The target was a SprT-like family protein from Nitrososphaerota, possibly a single domain of it: MKRELNDIFKAYIVQLIIDKKTEKAIESLSQFYEIRPPDIVVGTIKGKRRTVYAVYVHRESRIYCINSEIFYNPFIIMHEFYHHLRTTAGVHKGSEKHANMYARDFIDAYKTIINVGQKHEDA

The starting antibody Fv, numbered sequentially along each chain, was: VH: EVQLVQSGAEVKKPGASVKVSCKASGYTFFYQTYHWVRQAPGQGLEWIGGIEPLTGKAIYRRKFQGRVTMTADTSTSTVYMELSSLRSEDTAVYYCARELMGALAYWGQGTLVTVSS VL: DVQVTQSPSSLSASVGDRVTITCRSSQSLVDDYDDNQLSWYLHKPGKAPQLLIYEASIRASGVPDRFSGSGSGTDFTLTISSLQPEDFATYYCMQSLEDPFTFGQGTKVEIK

The two are predicted to dock like this:
Amino acid sequence: MKRELNDIFKAYIVQLIIDKKTEKAIESLSQFYEIRPPDIVVGTIKGKRRTVYAVYVHRESRIYCINSEIFYNPFIIMHEFYHHLRTTAGVHKGSEKHANMYARDFIDAYKTIINVGQKHEDA
Amino acid sequence: EVQLVQSGAEVKKPGASVKVSCKASGYTFFYQTYHWVRQAPGQGLEWIGGIEPLTGKAIYRRKFQGRVTMTADTSTSTVYMELSSLRSEDTAVYYCARELMGALAYWGQGTLVTVSS
Amino acid sequence: DVQVTQSPSSLSASVGDRVTITCRSSQSLVDDYDDNQLSWYLHKPGKAPQLLIYEASIRASGVPDRFSGSGSGTDFTLTISSLQPEDFATYYCMQSLEDPFTFGQGTKVEIK
């Protein structure tokens, strides 16, 4: 499921999260995929084994983040969004490996765009 | 609701050019990838190429390279396909389609292009 | 270029029949996410093609559950569990792993 997302768009999504516009990032990405956006909240993750900083709860279509630092962490947000994206009619098709790949693709796209802009400063 | 609306039928002579438009609805036109597919009479579906409006980058099937140009106008949410040096075998219905999840999920109504001597 | 080949080229069937159509690729269609980049379409004369199945097995929104897709790698199958009057059409598979996207030759499903 790696086709068609442009690196500039991925970088834009990451930049929104860095700029503390996580909900706009989620909505924009959801519009691209033609899906209903998940809710995202900072809150206690009751009943969870716990070194988990965030979780996607499919019955609620919601991402829970343990604190505001996590709420604005691009990698973690993209990881949990992947679980939302691959959840269809209560059936989850994605894996933790692929969620990490998806999130890494966004981070790498962002770094690539920033590096292009920074190479002109080294002269 | 996603809707792709194409320009009307065209009749052309061999050697001419045709430019077909495909107007997209929806917020994300700029970030989506659009494709052109045709079907000649009695033939199957044939992919021509695709375009990313964000970058203007297009990729064409080799047999059309040099004769096809795909462009996008983000101000009107419209993609275009221009096919030049038309031949009788270019008579076909031309479809635009929008990619989603590696598939062509949304299709225009089709534009009949007839090339006759 | 990746080649995809459908079988059969045509078939005759009655309403209520189970129909299977196969698609074979010249190379594996598995991507980096372990998803098969193979989709199935229905096409009727005078109408735009309609997406039925993507990623080999996932039904597109609004597609009846009598349509199912299976297979992995190079061999794929579209199944219509109980053929309906509106299902008489030509069916295509398409690979989207690599440019250029390529369609199978089509399978015409006709009324017996």

All structures and binding outcomes described here were computed rather than measured.

Grafting light-chain D32R onto the starting design improved its predicted grip on the target. This CDR-L1 aspartate had only grazed target K2, H98 and M101, whereas arginine formed salt bridges with target E4 and D105 and lay against target M101. A long, positive side chain probably suited these acidic neighbours better than a short, negative one. The gain came despite the loss of a backbone hydrogen bond from heavy-chain M101 to target E4 and a salt bridge from light-chain E55 to target K93. This mutant became the parent sequence, the basis for further edits.

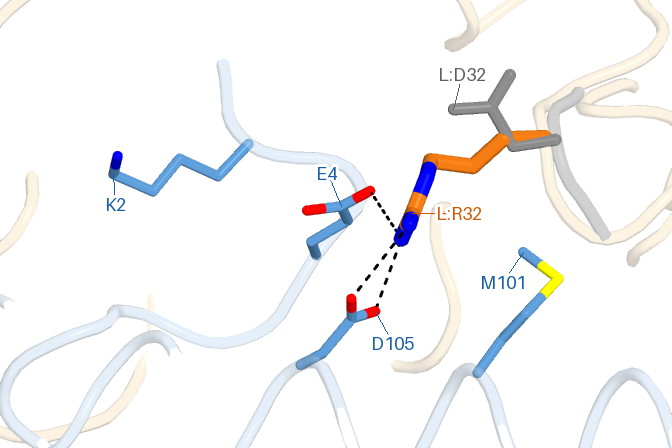
Light-chain D32R is shown with target K2, E4, M101 and D105, with the old side chain gray, the new one orange and the target's residues blue. Here and below, any dashes link polar atoms that lie close in one sampled model; only those that persist from model to model count as bonds in the text.

Once heavy-chain L54I was introduced, the modelled interaction strengthened. Both leucine and isoleucine at this CDR-H2 position rested against target N6 and I8, so the contacts did not explain the gain, although branching nearer the backbone may have improved the fit. The edit was carried forward.

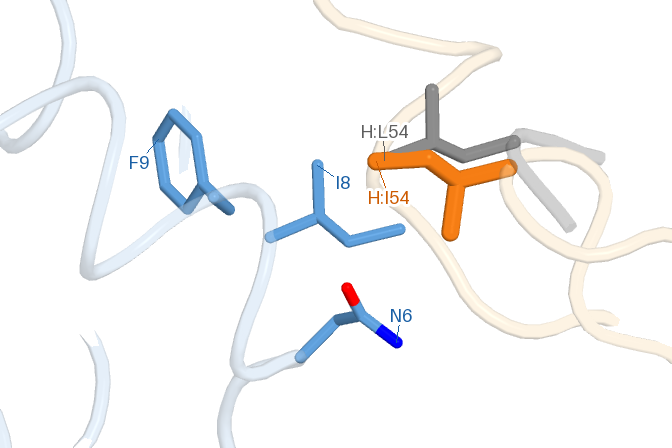
Heavy-chain L54I is shown beside target N6, I8 and F9.

In the next mutant, light-chain R32P rendered the binder less sticky toward the target in the prediction. Arginine in the parent sequence touched target M101 and paired with target D105, while proline only brushed target H98 and M101. The loss of reach and charge was the likely cause, and arginine stayed.

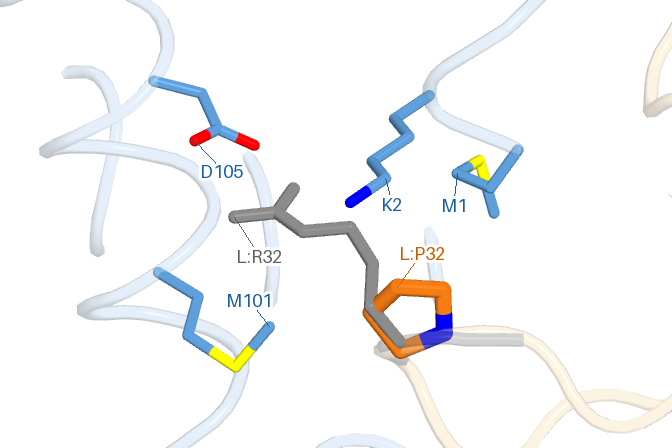
Light-chain R32P is shown with target M1, K2, M101 and D105.

Heavy-chain E99L appeared inconsequential for predicted binding. This CDR-H3 glutamate had made only glancing contact with target K2 and R3, and leucine similarly skimmed target M1, K2 and R3. Neither side chain seemed engaged enough for its chemistry to matter much. The parent sequence was kept.

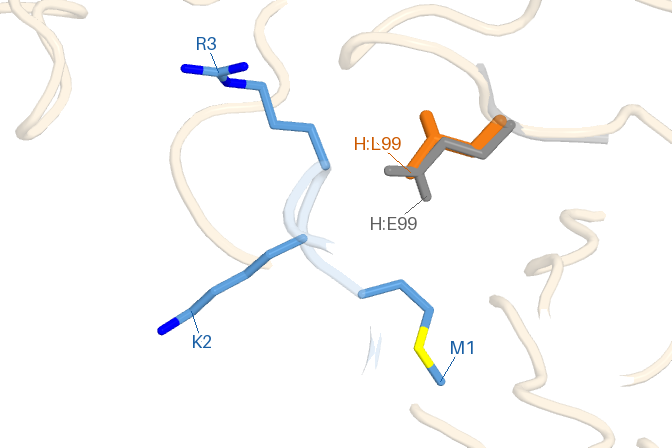
Heavy-chain E99L is shown near target M1, K2 and R3.

Grafting heavy-chain Y31K onto the parent sequence greatly loosened its predicted grip. The CDR-H1 tyrosine had nestled against target F9 and F32, both in helices. With lysine, the binder could not be placed reliably, so its new contacts were unknown. A flexible, charged side chain was presumably a poor substitute for a ring on this aromatic patch, and the edit was discarded.

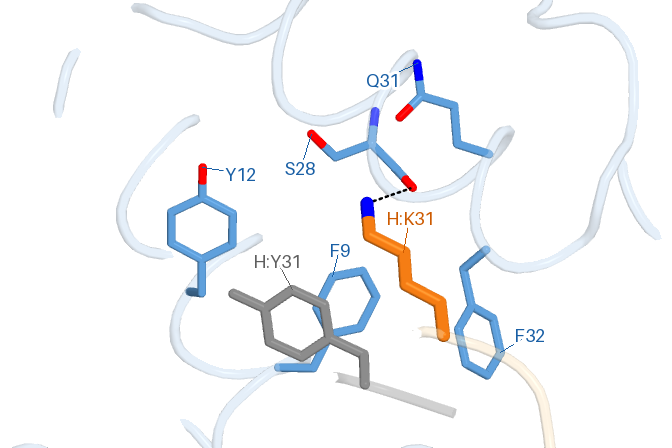
Heavy-chain Y31K is shown with target F9, Y12, Q31 and F32.

With heavy-chain Y27F introduced, the computed interaction persisted essentially unaltered. Either ring at this CDR-H1 position leaned on target Q31, suggesting that the tyrosine hydroxyl added little in this setting. The parent sequence retained tyrosine.

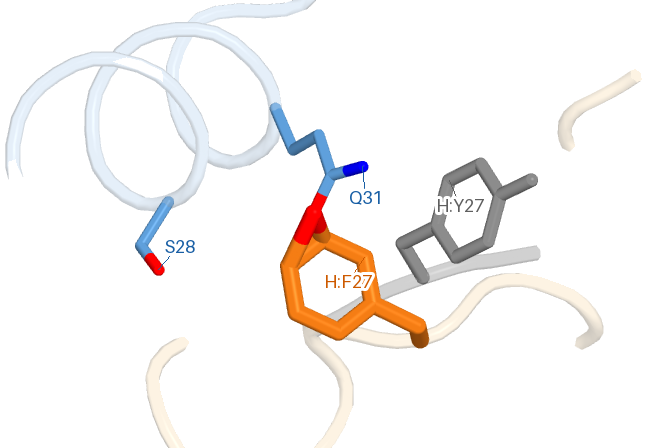
Heavy-chain Y27F is shown beside target S28 and Q31.

Light-chain Y33Q/D35K was predicted to render the binder far less sticky toward the target. In CDR-L1 of the parent sequence, Y33 sat among target Y82, H98, M101 and Y102, with a hydrogen bond to target D105 and a backbone hydrogen bond to target H98. Light-chain D35 formed salt bridges with target R86 and K93. The mutant yielded no trustworthy bound structure. Removing the ring and placing a positive charge near basic residues could both have hurt, but this mutant could not separate their effects. Neither edit was kept.

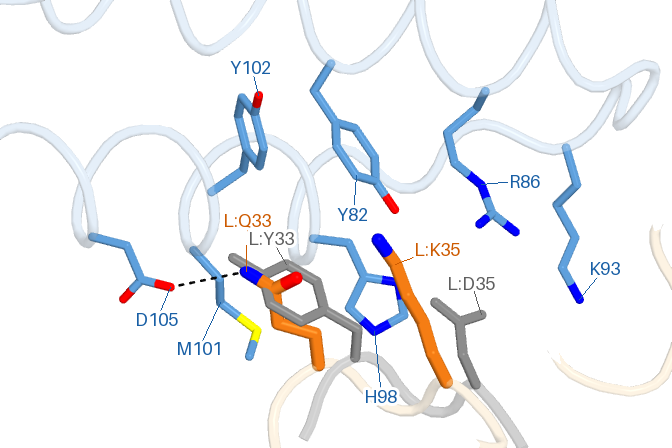
Light-chain Y33Q/D35K is shown with target Y82, R86, K93, H98, M101, Y102 and D105.

Light-chain R32D appeared detrimental to predicted binding. Restoring the original aspartate removed the salt bridge to target D105 and left only faint contact with target H98 and M101. Elsewhere, heavy-chain M101 regained its backbone hydrogen bond to target E4, while heavy-chain E99 came close to the like charge of that same residue. The reversal supported the idea that position 32 benefited from a positive partner for target D105, and arginine was retained.

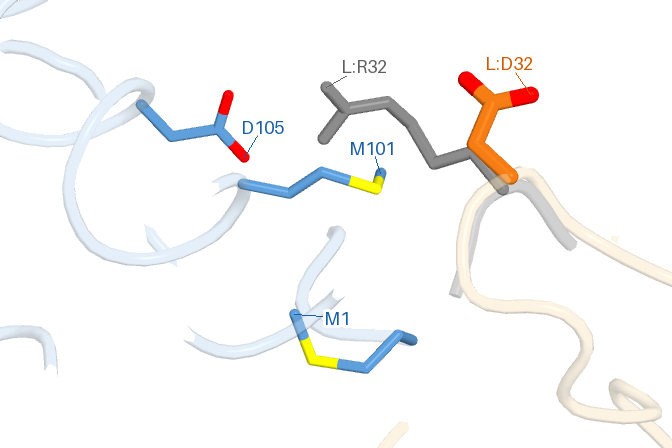
Light-chain R32D is shown near target M1, M101 and D105.

Grafting heavy-chain Q32Y/A105K onto the parent sequence tightened its modelled grip. In CDR-H1, tyrosine did what glutamine had done, lying against target F32 and hydrogen bonding to its backbone. In CDR-H3, alanine had made no lasting contact, whereas lysine reached target E34 to form a salt bridge. Heavy-chain Y27 also gained a hydrogen bond to target Q31. The new charge pair and the larger aromatic surface were both plausible contributors, but neither edit was tested alone. Both entered the parent sequence.

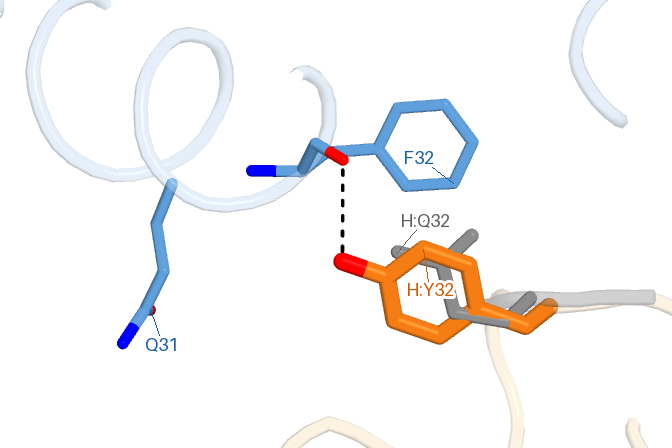
Heavy-chain Q32Y is shown beside target Q31 and F32.

Once light-chain R32T was introduced, the predicted interaction weakened. Threonine scarcely reached target H98 and M101 and offered no replacement for the salt bridge to target D105. Heavy-chain Y27 also lost its contacts with target Q31. Like proline and aspartate, threonine lacked both the length and the positive charge of arginine, so either property could have mattered. The edit was dropped.

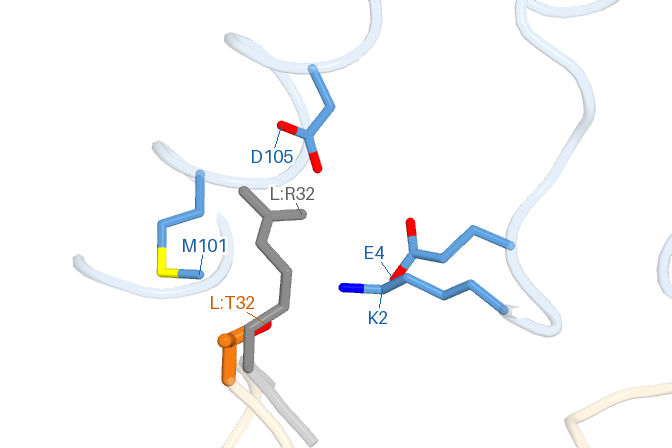
Light-chain R32T is shown with target K2, E4, M101 and D105.

Light-chain Y33D was predicted to leave the binder much less sticky toward the target. Aspartate preserved the backbone hydrogen bond to target H98 but lost the ring's packing against target Y82, H98, M101 and Y102, along with the hydrogen bond to target D105. Heavy-chain Y27 also stopped resting on target Q31. A small acid probably left this largely aromatic site underfilled and may have been repelled by target D105. Tyrosine stayed.

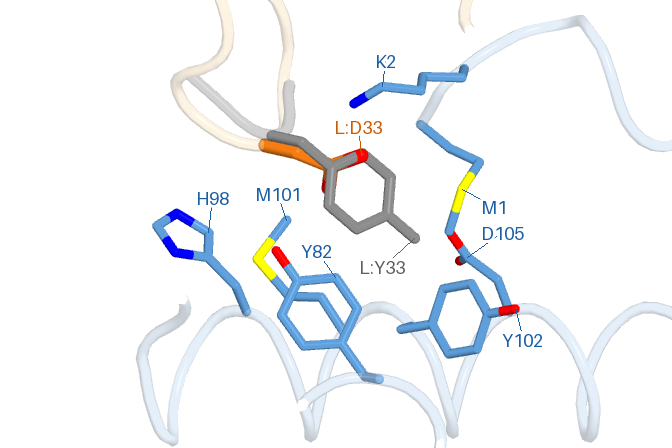
Light-chain Y33D is shown among target Y82, H98, M101, Y102 and D105.

Heavy-chain I54V appeared to make little difference to computed binding. Valine met target N6 and I8 as isoleucine had, although the hydrogen bond from heavy-chain Y27 to target Q31 disappeared. Valine and isoleucine both branch at the beta carbon, unlike leucine, so shape may have mattered more than size here. The parent sequence kept isoleucine.

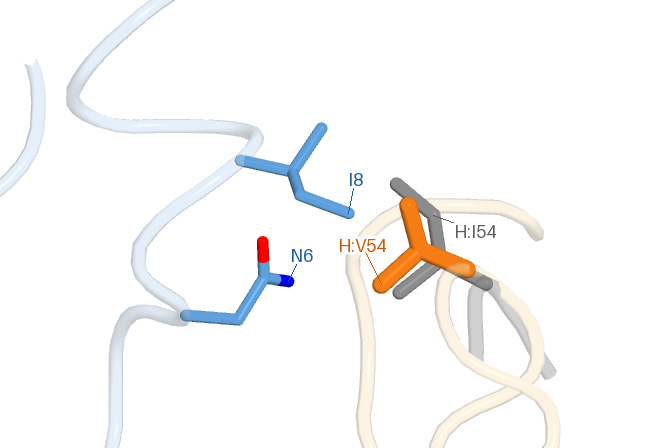
Heavy-chain I54V is shown beside target N6 and I8.

Grafting light-chain Y33L onto the parent sequence loosened its predicted grip. Leucine maintained the packing and backbone hydrogen bond with target H98 but gave up target Y82, M101, Y102 and D105. The hydrogen bond from heavy-chain Y27 to target Q31 was lost too. The setback was smaller than with aspartate, suggesting that hydrophobic bulk replaced part of what tyrosine supplied. The edit was not adopted.

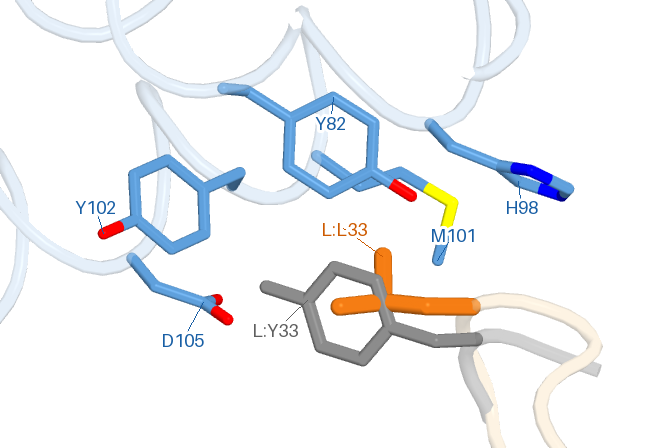
Light-chain Y33L is shown among target Y82, H98, M101, Y102 and D105.

Once heavy-chain F30E was introduced, the computed interaction strengthened. Neither phenylalanine nor glutamate at this CDR-H1 position touched the target consistently. Elsewhere, heavy-chain E52 exchanged its hydrogen bond to target N6 for packing against it, and heavy-chain Y27 lost its hydrogen bond to target Q31. These shifts did not explain the improvement. The edit was carried forward.

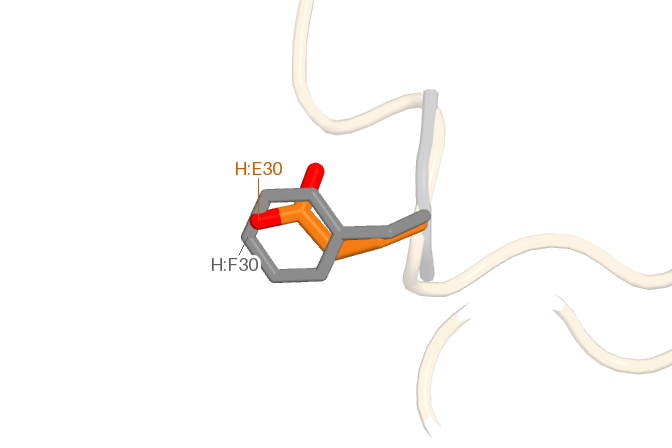
Heavy-chain F30E is shown with no target residue close enough to be drawn.

The best design combined light-chain D32R with heavy-chain F30E/Q32Y/L54I/A105K. It was predicted to bind far better than the starting design, and its interface was modelled with confidence.

Its sequence was: VH: EVQLVQSGAEVKKPGASVKVSCKASGYTFEYYTYHWVRQAPGQGLEWIGGIEPITGKAIYRRKFQGRVTMTADTSTSTVYMELSSLRSEDTAVYYCARELMGALKYWGQGTLVTVSS VL: DVQVTQSPSSLSASVGDRVTITCRSSQSLVDRYDDNQLSWYLHKPGKAPQLLIYEASIRASGVPDRFSGSGSGTDFTLTISSLQPEDFATYYCMQSLEDPFTFGQGTKVEIK

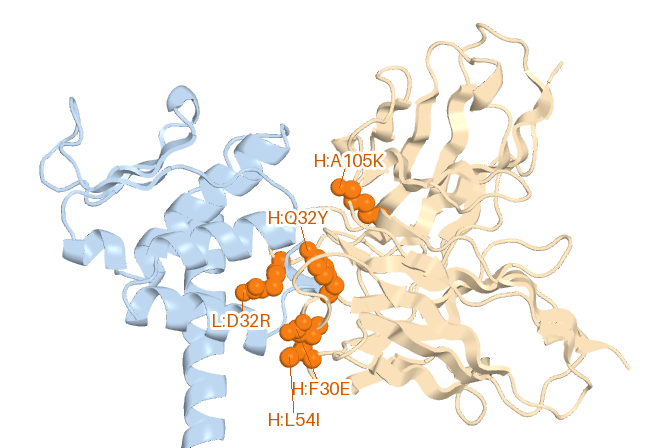
The whole final complex is shown with the target pale blue, the binder pale orange and the side chains that differ from the start as orange spheres.

Overall, the predictions favored an aromatic anchor on each chain: light-chain Y33 among target Y82, H98, M101 and Y102, with a hydrogen bond to target D105, and heavy-chain Y31 against target F9 and F32. They also favored a long, positive side chain at light-chain 32 to reach target D105, and a beta-branched hydrophobic one at heavy-chain 54 beside target I8. Heavy-chain Y32 and K105, facing target F32 and E34 respectively, were favored as a pair, while heavy-chain E30 was preferred for no evident structural reason.

Complementary charges surrounded these anchors in the final model. Heavy-chain R98 paired with target E34, light-chain D35 and E55 with target K2 and R86, and light-chain D99 with target R3. Heavy-chain L100 and M101 added hydrophobic contact with target Y33. None of these positions was tested alone, while heavy-chain 27 and 99 tolerated the edits tried. The predictions argued against short side chains without positive charge at light-chain 32, against leucine in place of the ring at light-chain 33, and most strongly against trading either anchoring tyrosine for the charged residue tried there or combining light-chain Y33Q with a charge reversal facing target R86.